Side-chain changes in a minibinder against the lipoprotein Pal

The surface that the binder covers on Pal, the peptidoglycan-associated lipoprotein of Candidatus Thiosymbion oneisti, is formed by short helices, nearby loops and part of a strand. It mixes aromatic and aliphatic side chains with polar and charged ones. All structures and effects on binding here are computed, not measured, and reflect how a structure prediction model judges the interface.

Target sequence: MKMSLHKTLGTTLIALSAVLSLSGCPTQPIDRQAPTGSTVRGPAGTAVASPPGRQGGYRAADLKDPSSPLSQRTIYFEYDSSDIQPQFLHILRAHASYLAADSAASVTLDGHTDERGTREYNLALGDQRAGTVRSFLLAEGVPDSRLRTMSYGEERPLDPDHDESAWALNRRVELVY

Starting binder, 69 residues: ELKITSNNDEAFEKVLNESESFIEIMIALVKHKGKPTFMFFEAKDGSSYLITAKLLGDNEVSFDVEKIQ

Structure prediction before any mutation:
């Protein structure tokens, strides 16, 4: 059954732009001194039990399974931001779990921007985006040896058009296995 | 002018209120690909959703919002 929700696009898009630029919460840099994802030790420090009911974790085939969070390998960013938006954390945790469990797996994090700004600025912003995702995966327990970062800046757009719809798709980090 | 519909207006409104940019990204993706697009969304309360966007015409996008634990 379909229900028309009324139009939200035009008015919403304008308000979203203003709100998104203000919603940059103070994000502290990812802790660089601890490569371990979980810094909190359990009380007593004896055995660290895996959560009960773990169903064997993720496998390489899940990268191609549309019902798996592993099939989602792109993280999107707001304009001029390298902060990971909370709504993408579920898929990033799934990738961290897979990388931690499969000793043969490694990933390259490709950072991208839209075309606004200089090429040099965008190369650095893409690197910051990839670096933020890398720091998250390290904090989740992925060994550093499984992670590489790249930045393409604005040079590899997903959508080459010159409007906000295309630019939103270009502001991204791709997880490439 | 874009018409948006959903199978579950309450869940869709929750997603939209938490992140309008996520919905805008899904609209852009489905228009760019010309094919149904799905994405996982983590809500602020920790619940997860599988959201599917489909083009129903040049100016209409339908959302299927399914709660996944």
């Amino acid at each position: 059954m379909k229900m028309s929700l009324h139009k939200t696009l035009g008015t919403t898009l304008i308000a979203l732009s203003a709100v998104l630029s203000l919603s940059g919460c103070p994000t502290q840099p990812i802790d660089r001194q601890a490569p371990t994802g979980s810094t909190v030790r359990g009380p007593a420090g004896t055995a660290v039990a895996s959560p009960p009911g773990r169903q064997g974790g993720y496998r390489a085939a899940d990268l191609k399974d549309p019902s798996s969070p592993l099939s989602q390998r792109t993280i999107y960013f707001e304009y001029d931001s390298s902060d990971i938006q909370p709504q993408f954390l579920h898929i990033l945790r799934a990738h961290a779990s897979y990388l931690a469990a499969d000793s043969a797996a490694s990933v390259t994090l490709d950072g991208h921007t839209d075309e606004r700004g200089t090429r040099e600025y965008n190369l650095a912003l893409g690197d910051q985006r990839a670096g933020t995702v890398r720091s998250f995966l390290l904090a989740e327990g992925v060994p550093d040896s499984r992670l590489r970062t790249m930045s393409y800046g604005e040079e590899r757009p997903l959508d080459p058009d010159h409007d906000e719809s295309a630019w939103a798709l270009n502001r991204r980090v791709e997880l490439v296995y | 002018e874009l018409k948006i519909t959903s199978n579950n207006d309450e869940a869709f409104e929750k997603v939209l209120n938490e992140s309008e940019s996520f919905i805008e990204i899904m609209i852009a993706l489905v228009k760019h690909k010309g094919k149904p697009t799905f994405m996982f969304f983590e809500a602020k309360d920790g619940s997860s959703y599988l959201i599917t966007a489909k083009l129903l015409g040049d100016n209409e996008v339908s959302f299927d919002v399914e709660k996944i634990q």

The binder initially meets Pal mainly through its second helix and second strand. Each variant is made from, and compared with, the best design so far, called the working design. All changes are in the binder.

Asp9Leu, Glu24Asp and Phe41Gln together weaken the modelled interaction. Positions 9 and 24, in the first and second helices, make no lasting contact with Pal before or after. On the second strand, Phe41 rests against Pal's Gln87, whereas Gln41 meets Pal's His90, and the binder sits differently. Losing the broad aromatic face may be the cost. The starting design stays.

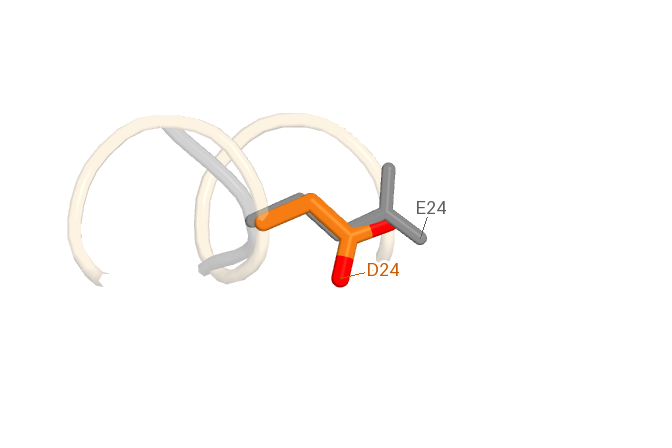
Glu24Asp, with the old binder laid onto the new pose and no Pal residue near enough to draw; in close-ups, old side chains are gray, new ones orange and Pal residues blue. The close-ups each come from a single predicted structure, whose polar contacts are dashed; the text counts only contacts that most of the models share.

Lys3Phe, Leu16His and Leu29Trp are expected to hurt greatly, and the binder can no longer be placed reliably. Of the original residues, only Leu29 in the second helix steadily touches Pal, at Tyr76 and Leu169. A bulky indole may not fit there, although the other changes could also disturb the fold. None is kept.

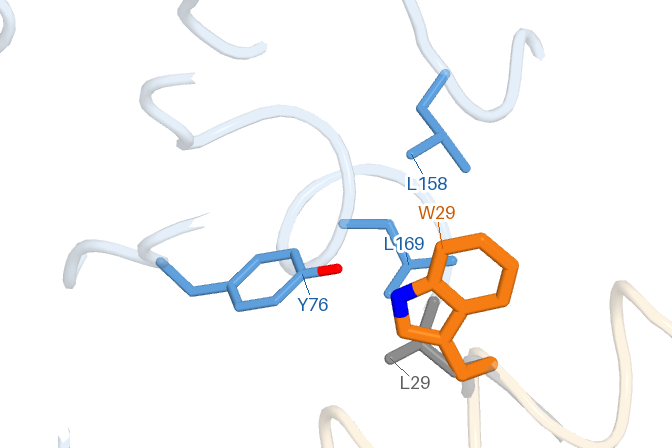
Leu29Trp laid onto the earlier design's pose, with Pal's Tyr76, Leu158 and Leu169.

With Ser21Gln and Leu29Met, both in the second helix, the modelled interaction gets weaker. Ser21 hydrogen-bonds to Pal's Glu78; the longer Gln21 lies against that residue and bonds to the backbone of Pal's Phe77 instead. Met29 still meets Tyr76 and Leu169 and also reaches Leu158. The binder moves, perhaps to accommodate the longer side chains, and the pair is dropped.

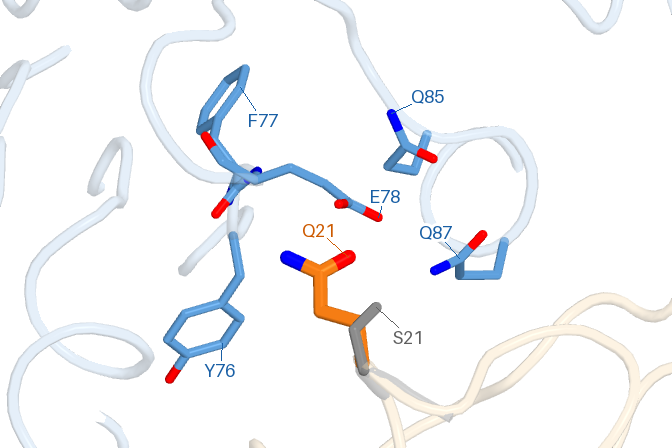
Ser21Gln, with the old binder laid onto the new pose, among Pal's Tyr76, Phe77, Glu78, Gln85 and Gln87.

Glu10Lys and Lys33Glu strengthen the modelled interaction. These charge reversals lie in the first and second helices, and neither position holds a contact with Pal in either form. The binder adjusts its position, but the contacts do not explain the gain. Both changes enter the working design.

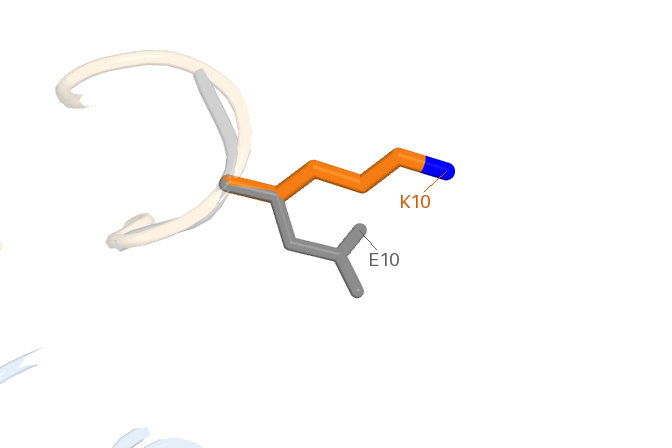
Glu10Lys, with the old binder laid onto the new pose and no Pal residue close enough to show.

Asp9Glu with Ser19Thr makes the modelled interaction much weaker. Position 9 still has no regular partner. In the loop before the second helix, Thr19 preserves the serine's hydrogen bond to Pal's Gln87 and also presses against that residue. Meanwhile, the binder's Glu42 loses its backbone pairing and packing with Gln87, and its bond to the backbone of Pal's His90. The added methyl group may dislodge this arrangement. The variant is set aside.

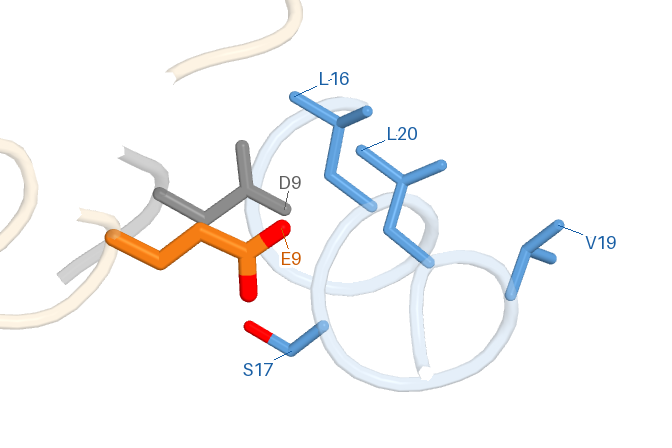
Asp9Glu beside Pal's Leu16, Ser17, Val19 and Leu20.

Glu20Arg and His32Trp, at opposite ends of the second helix, are expected to hurt substantially. Glu20 lies against Pal's His6, while Arg20 only grazes Pal's Leu5. In the working design, His32 hydrogen-bonds to the backbone of Pal's Leu158 and contacts Leu158, Asp159 and Leu169. Trp32 gives up Leu158 and reaches Pro160, suggesting that it is too large for the same seat. Despite a new bond from the binder's Ser21 to Pal's Gln85, the working design stands.

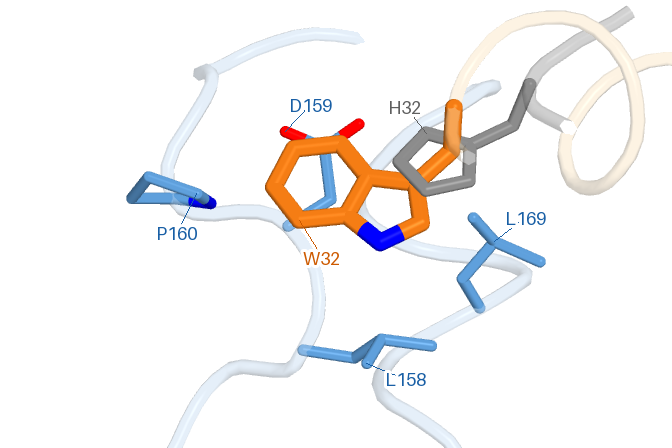
His32Trp with Pal's Leu158, Asp159, Pro160 and Leu169.

Asp9Glu with Leu50Arg is expected to help. Glu9 again has no persistent contact. On the third strand, Leu50 does not engage Pal, but the long arginine donates a hydrogen bond to the backbone of Pal's Pro66, a plausible source of the gain. Since Asp9Glu appears in both a weaker and a stronger variant, its companions probably account for the difference. Both changes are carried forward.

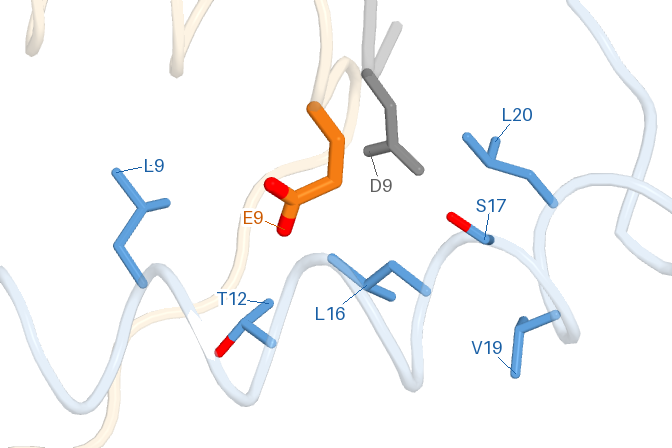
Asp9Glu near Pal's Leu9, Thr12, Leu16, Ser17, Val19 and Leu20.

His32Phe and Lys67Glu leave the modelled interaction weaker. Phe32 keeps contact with Pal's Leu158, Asp159 and Leu169, but its rigid, nonpolar ring cannot form histidine's hydrogen bond. Position 67, on the fourth strand, stays clear of Pal. Either ring fit or the charge reversal could be responsible, and neither change is retained.

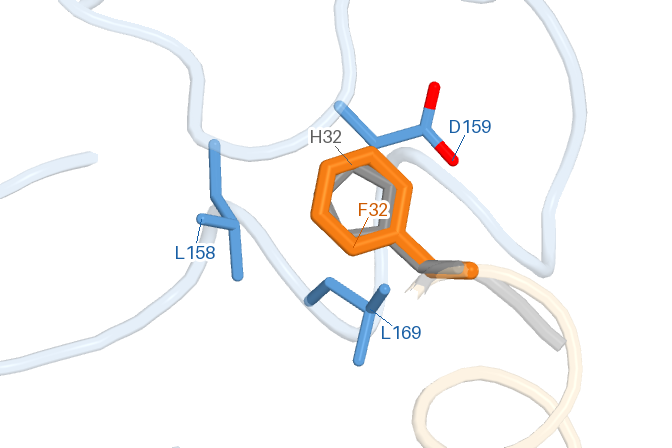
His32Phe against Pal's Leu158, Asp159 and Leu169.

Ala28Gly and Phe40Leu weaken the modelled interaction sharply. The methyl group of Ala28 sits against Pal's Ser165 and Leu169, which glycine hardly reaches; glycine also tends to loosen helices. On the second strand, Leu40 retains the backbone bond to Pal's Gln72 and contact with Pro69, but trades Ser67, Ser68 and Ile91 for His90. The binder's Glu42 loses its pairing with Gln87, and its Glu24 approaches the like-charged Glu164 of Pal. Both smaller residues probably underfill their sites, and they are discarded.

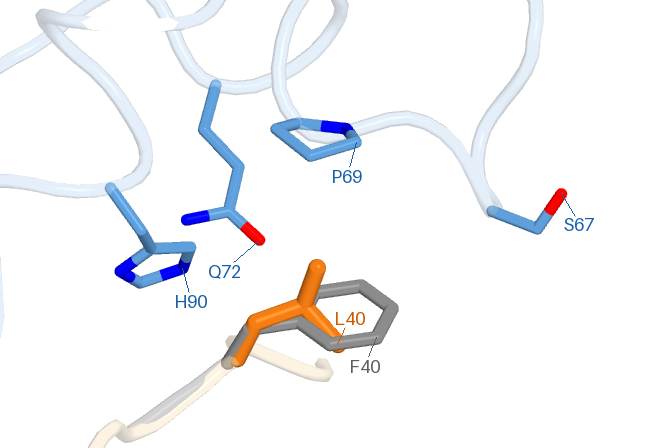
Phe40Leu, with the old binder laid onto the new pose, beside Pal's Ser67, Pro69, Gln72 and His90.

Ser21Ala with Phe22Leu is also expected to hurt badly. Alanine lacks the hydroxyl that bonds to Pal's Glu78, and leucine only brushes Pal's Gln87 and Phe88, where the phenyl ring fits closely. The binder's Met39, Phe40 and Glu42 lose contacts too, suggesting that the start of this helix helps seat the strand. The working design is unchanged.

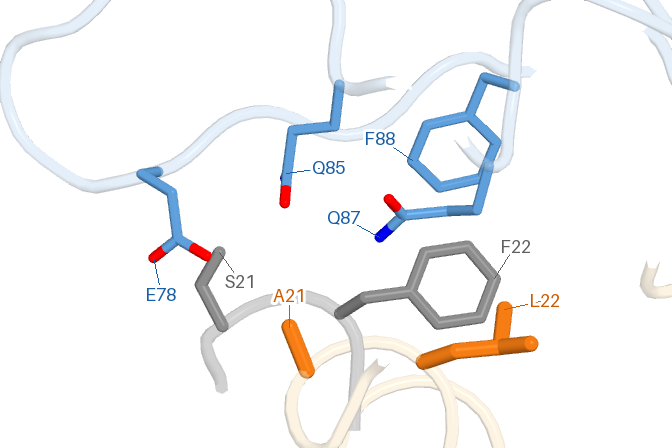
Phe22Leu and Ser21Ala with Pal's Glu78, Gln85, Gln87 and Phe88.

Under Glu1Leu, Ile25Tyr and Arg50Ile, the modelled interaction becomes far weaker, with no dependable placement of the binder. Glu1, at the terminus, has no regular partner. Ile25 in the second helix leans on Pal's Tyr76, where a tyrosine may be too bulky, and isoleucine at 50 cannot supply arginine's bond to Pro66. All three are dropped.

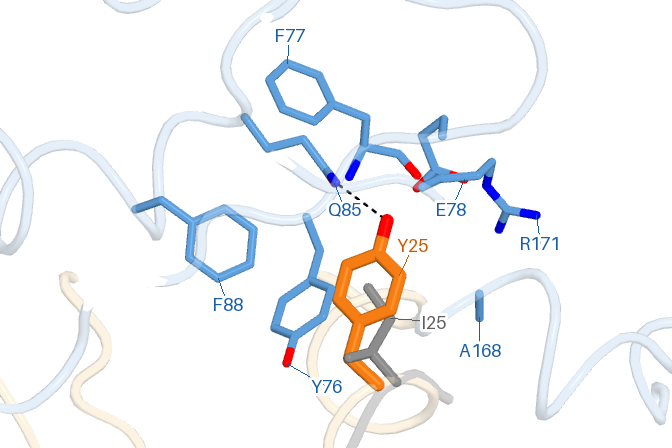
Ile25Tyr among Pal's Tyr76, Phe77, Glu78, Gln85, Phe88, Ala168 and Arg171.

Leu29Ile and Glu42Asn are expected to hurt severely, again leaving the binder's position uncertain. Glu42 pairs its backbone with Pal's Gln87, bonds to the backbone of His90 and forms a salt bridge with Arg93. The shorter, neutral asparagine cannot make that bridge. Isoleucine, branched close to the backbone, may also fit less well than Leu29 against Pal's Leu169. The pair is not adopted.

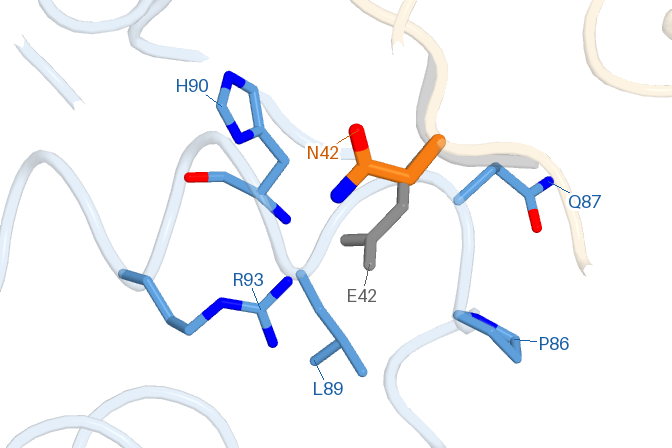
Glu42Asn laid onto the earlier design's pose, with Pal's Pro86, Gln87, Leu89, His90 and Arg93.

Glu1Gly, His32Leu and Ser48Val make the modelled interaction stronger. Position 1 remains free. Leu32 keeps contact with Pal's Leu158, Asp159 and Leu169 without the hydrogen bond, so that bond appears dispensable, and leucine may fit better than the larger rings. On the third strand, Val48 settles against Pal's His90, which serine only skims. The binder's Ile4 and Arg50 also gain contact with Pal's Leu9 and Ser67, respectively. No single change can be credited, and all three join the working design.

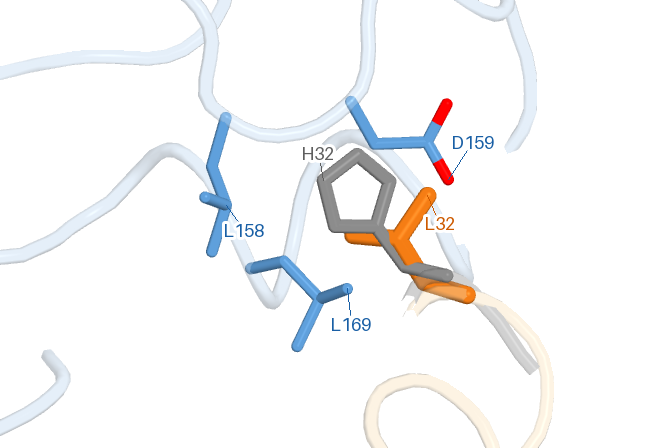
His32Leu beside Pal's Leu158, Asp159 and Leu169.

Leu16Tyr and Ser47Lys leave the modelled interaction essentially unchanged. In the first helix, Tyr16 loses the leucine's glancing contact with Pal's Leu9, while position 47 on the third strand engages Pal in neither form. Both appear peripheral, and the working design remains.

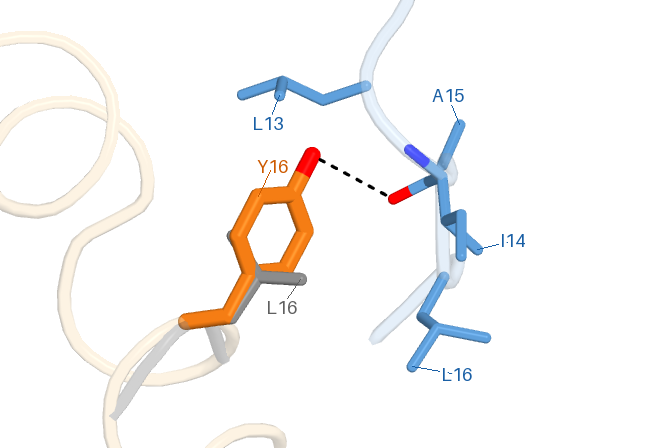
Leu16Tyr, with the old binder laid onto the new pose, near Pal's Leu13, Ile14, Ala15 and Leu16.

Leu16Tyr with Glu24Lys is likewise expected to make little difference. Tyr16 again finds no partner, and position 24 exchanges a faint contact with Pal's Leu9 for one with Met1. The binder's Ile4 also leaves Leu9, suggesting that this contact matters little. Neither change is kept.

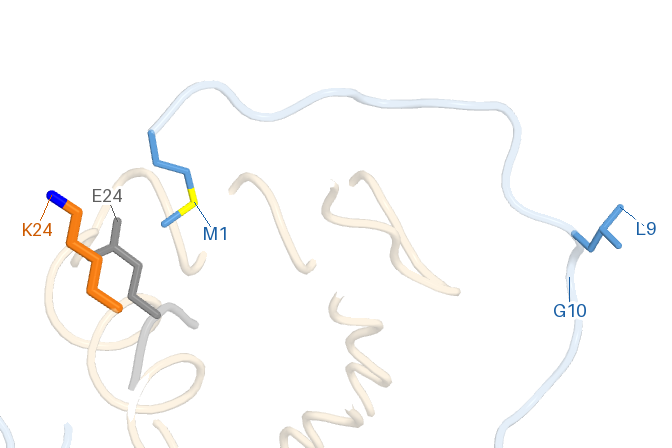
Glu24Lys near Pal's Met1, Leu9 and Gly10.

The best design overall carries Glu1Gly, Asp9Glu, Glu10Lys, His32Leu, Lys33Glu, Ser48Val and Leu50Arg. Its modelled interaction is far stronger than that of the starting binder, and its interface is predicted with confidence.

Final binder: GLKITSNNEKAFEKVLNESESFIEIMIALVKLEGKPTFMFFEAKDGSVYRITAKLLGDNEVSFDVEKIQ

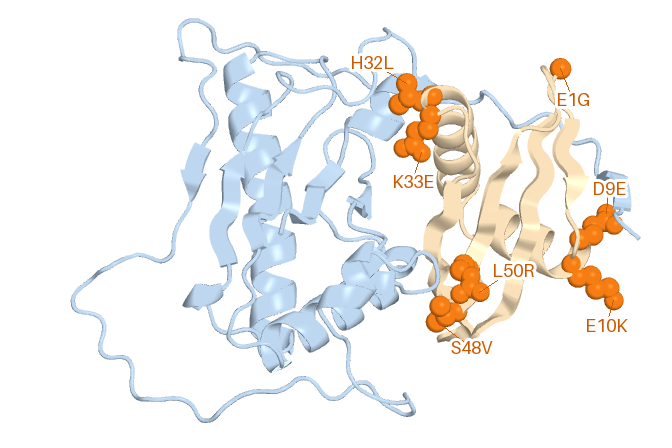
The final complex, with Pal in pale blue, the binder in pale orange and side chains that differ from the start as orange spheres.

The predictions favor a binder whose second helix offers compact nonpolar side chains: Ile25 and Leu29 at Pal's Tyr76, and Ala28, Leu29 and Leu32 around Pal's Leu169. They favor aromatic rings at binder positions 22, 40 and 41, around Pal's Gln87, Phe88 and Ile91, and small hydroxyl groups at 19 and 21 for Pal's Gln87 and Glu78. An acid at 42 holds Pal's Arg93 while its backbone pairs with Gln87. Met39 covers Pal's Tyr76 and Phe88, and Val48 and Arg50 extend the interface to His90 and Ser67.

Because the changes come in groups, each preference is an inference. The predictions argue against large rings at 25, 29 or 32, smaller residues at 22, 28 or 40, and losing the charge at 42. They also disfavor changes near Pal's Gln87 that disrupt its backbone pairing with the binder.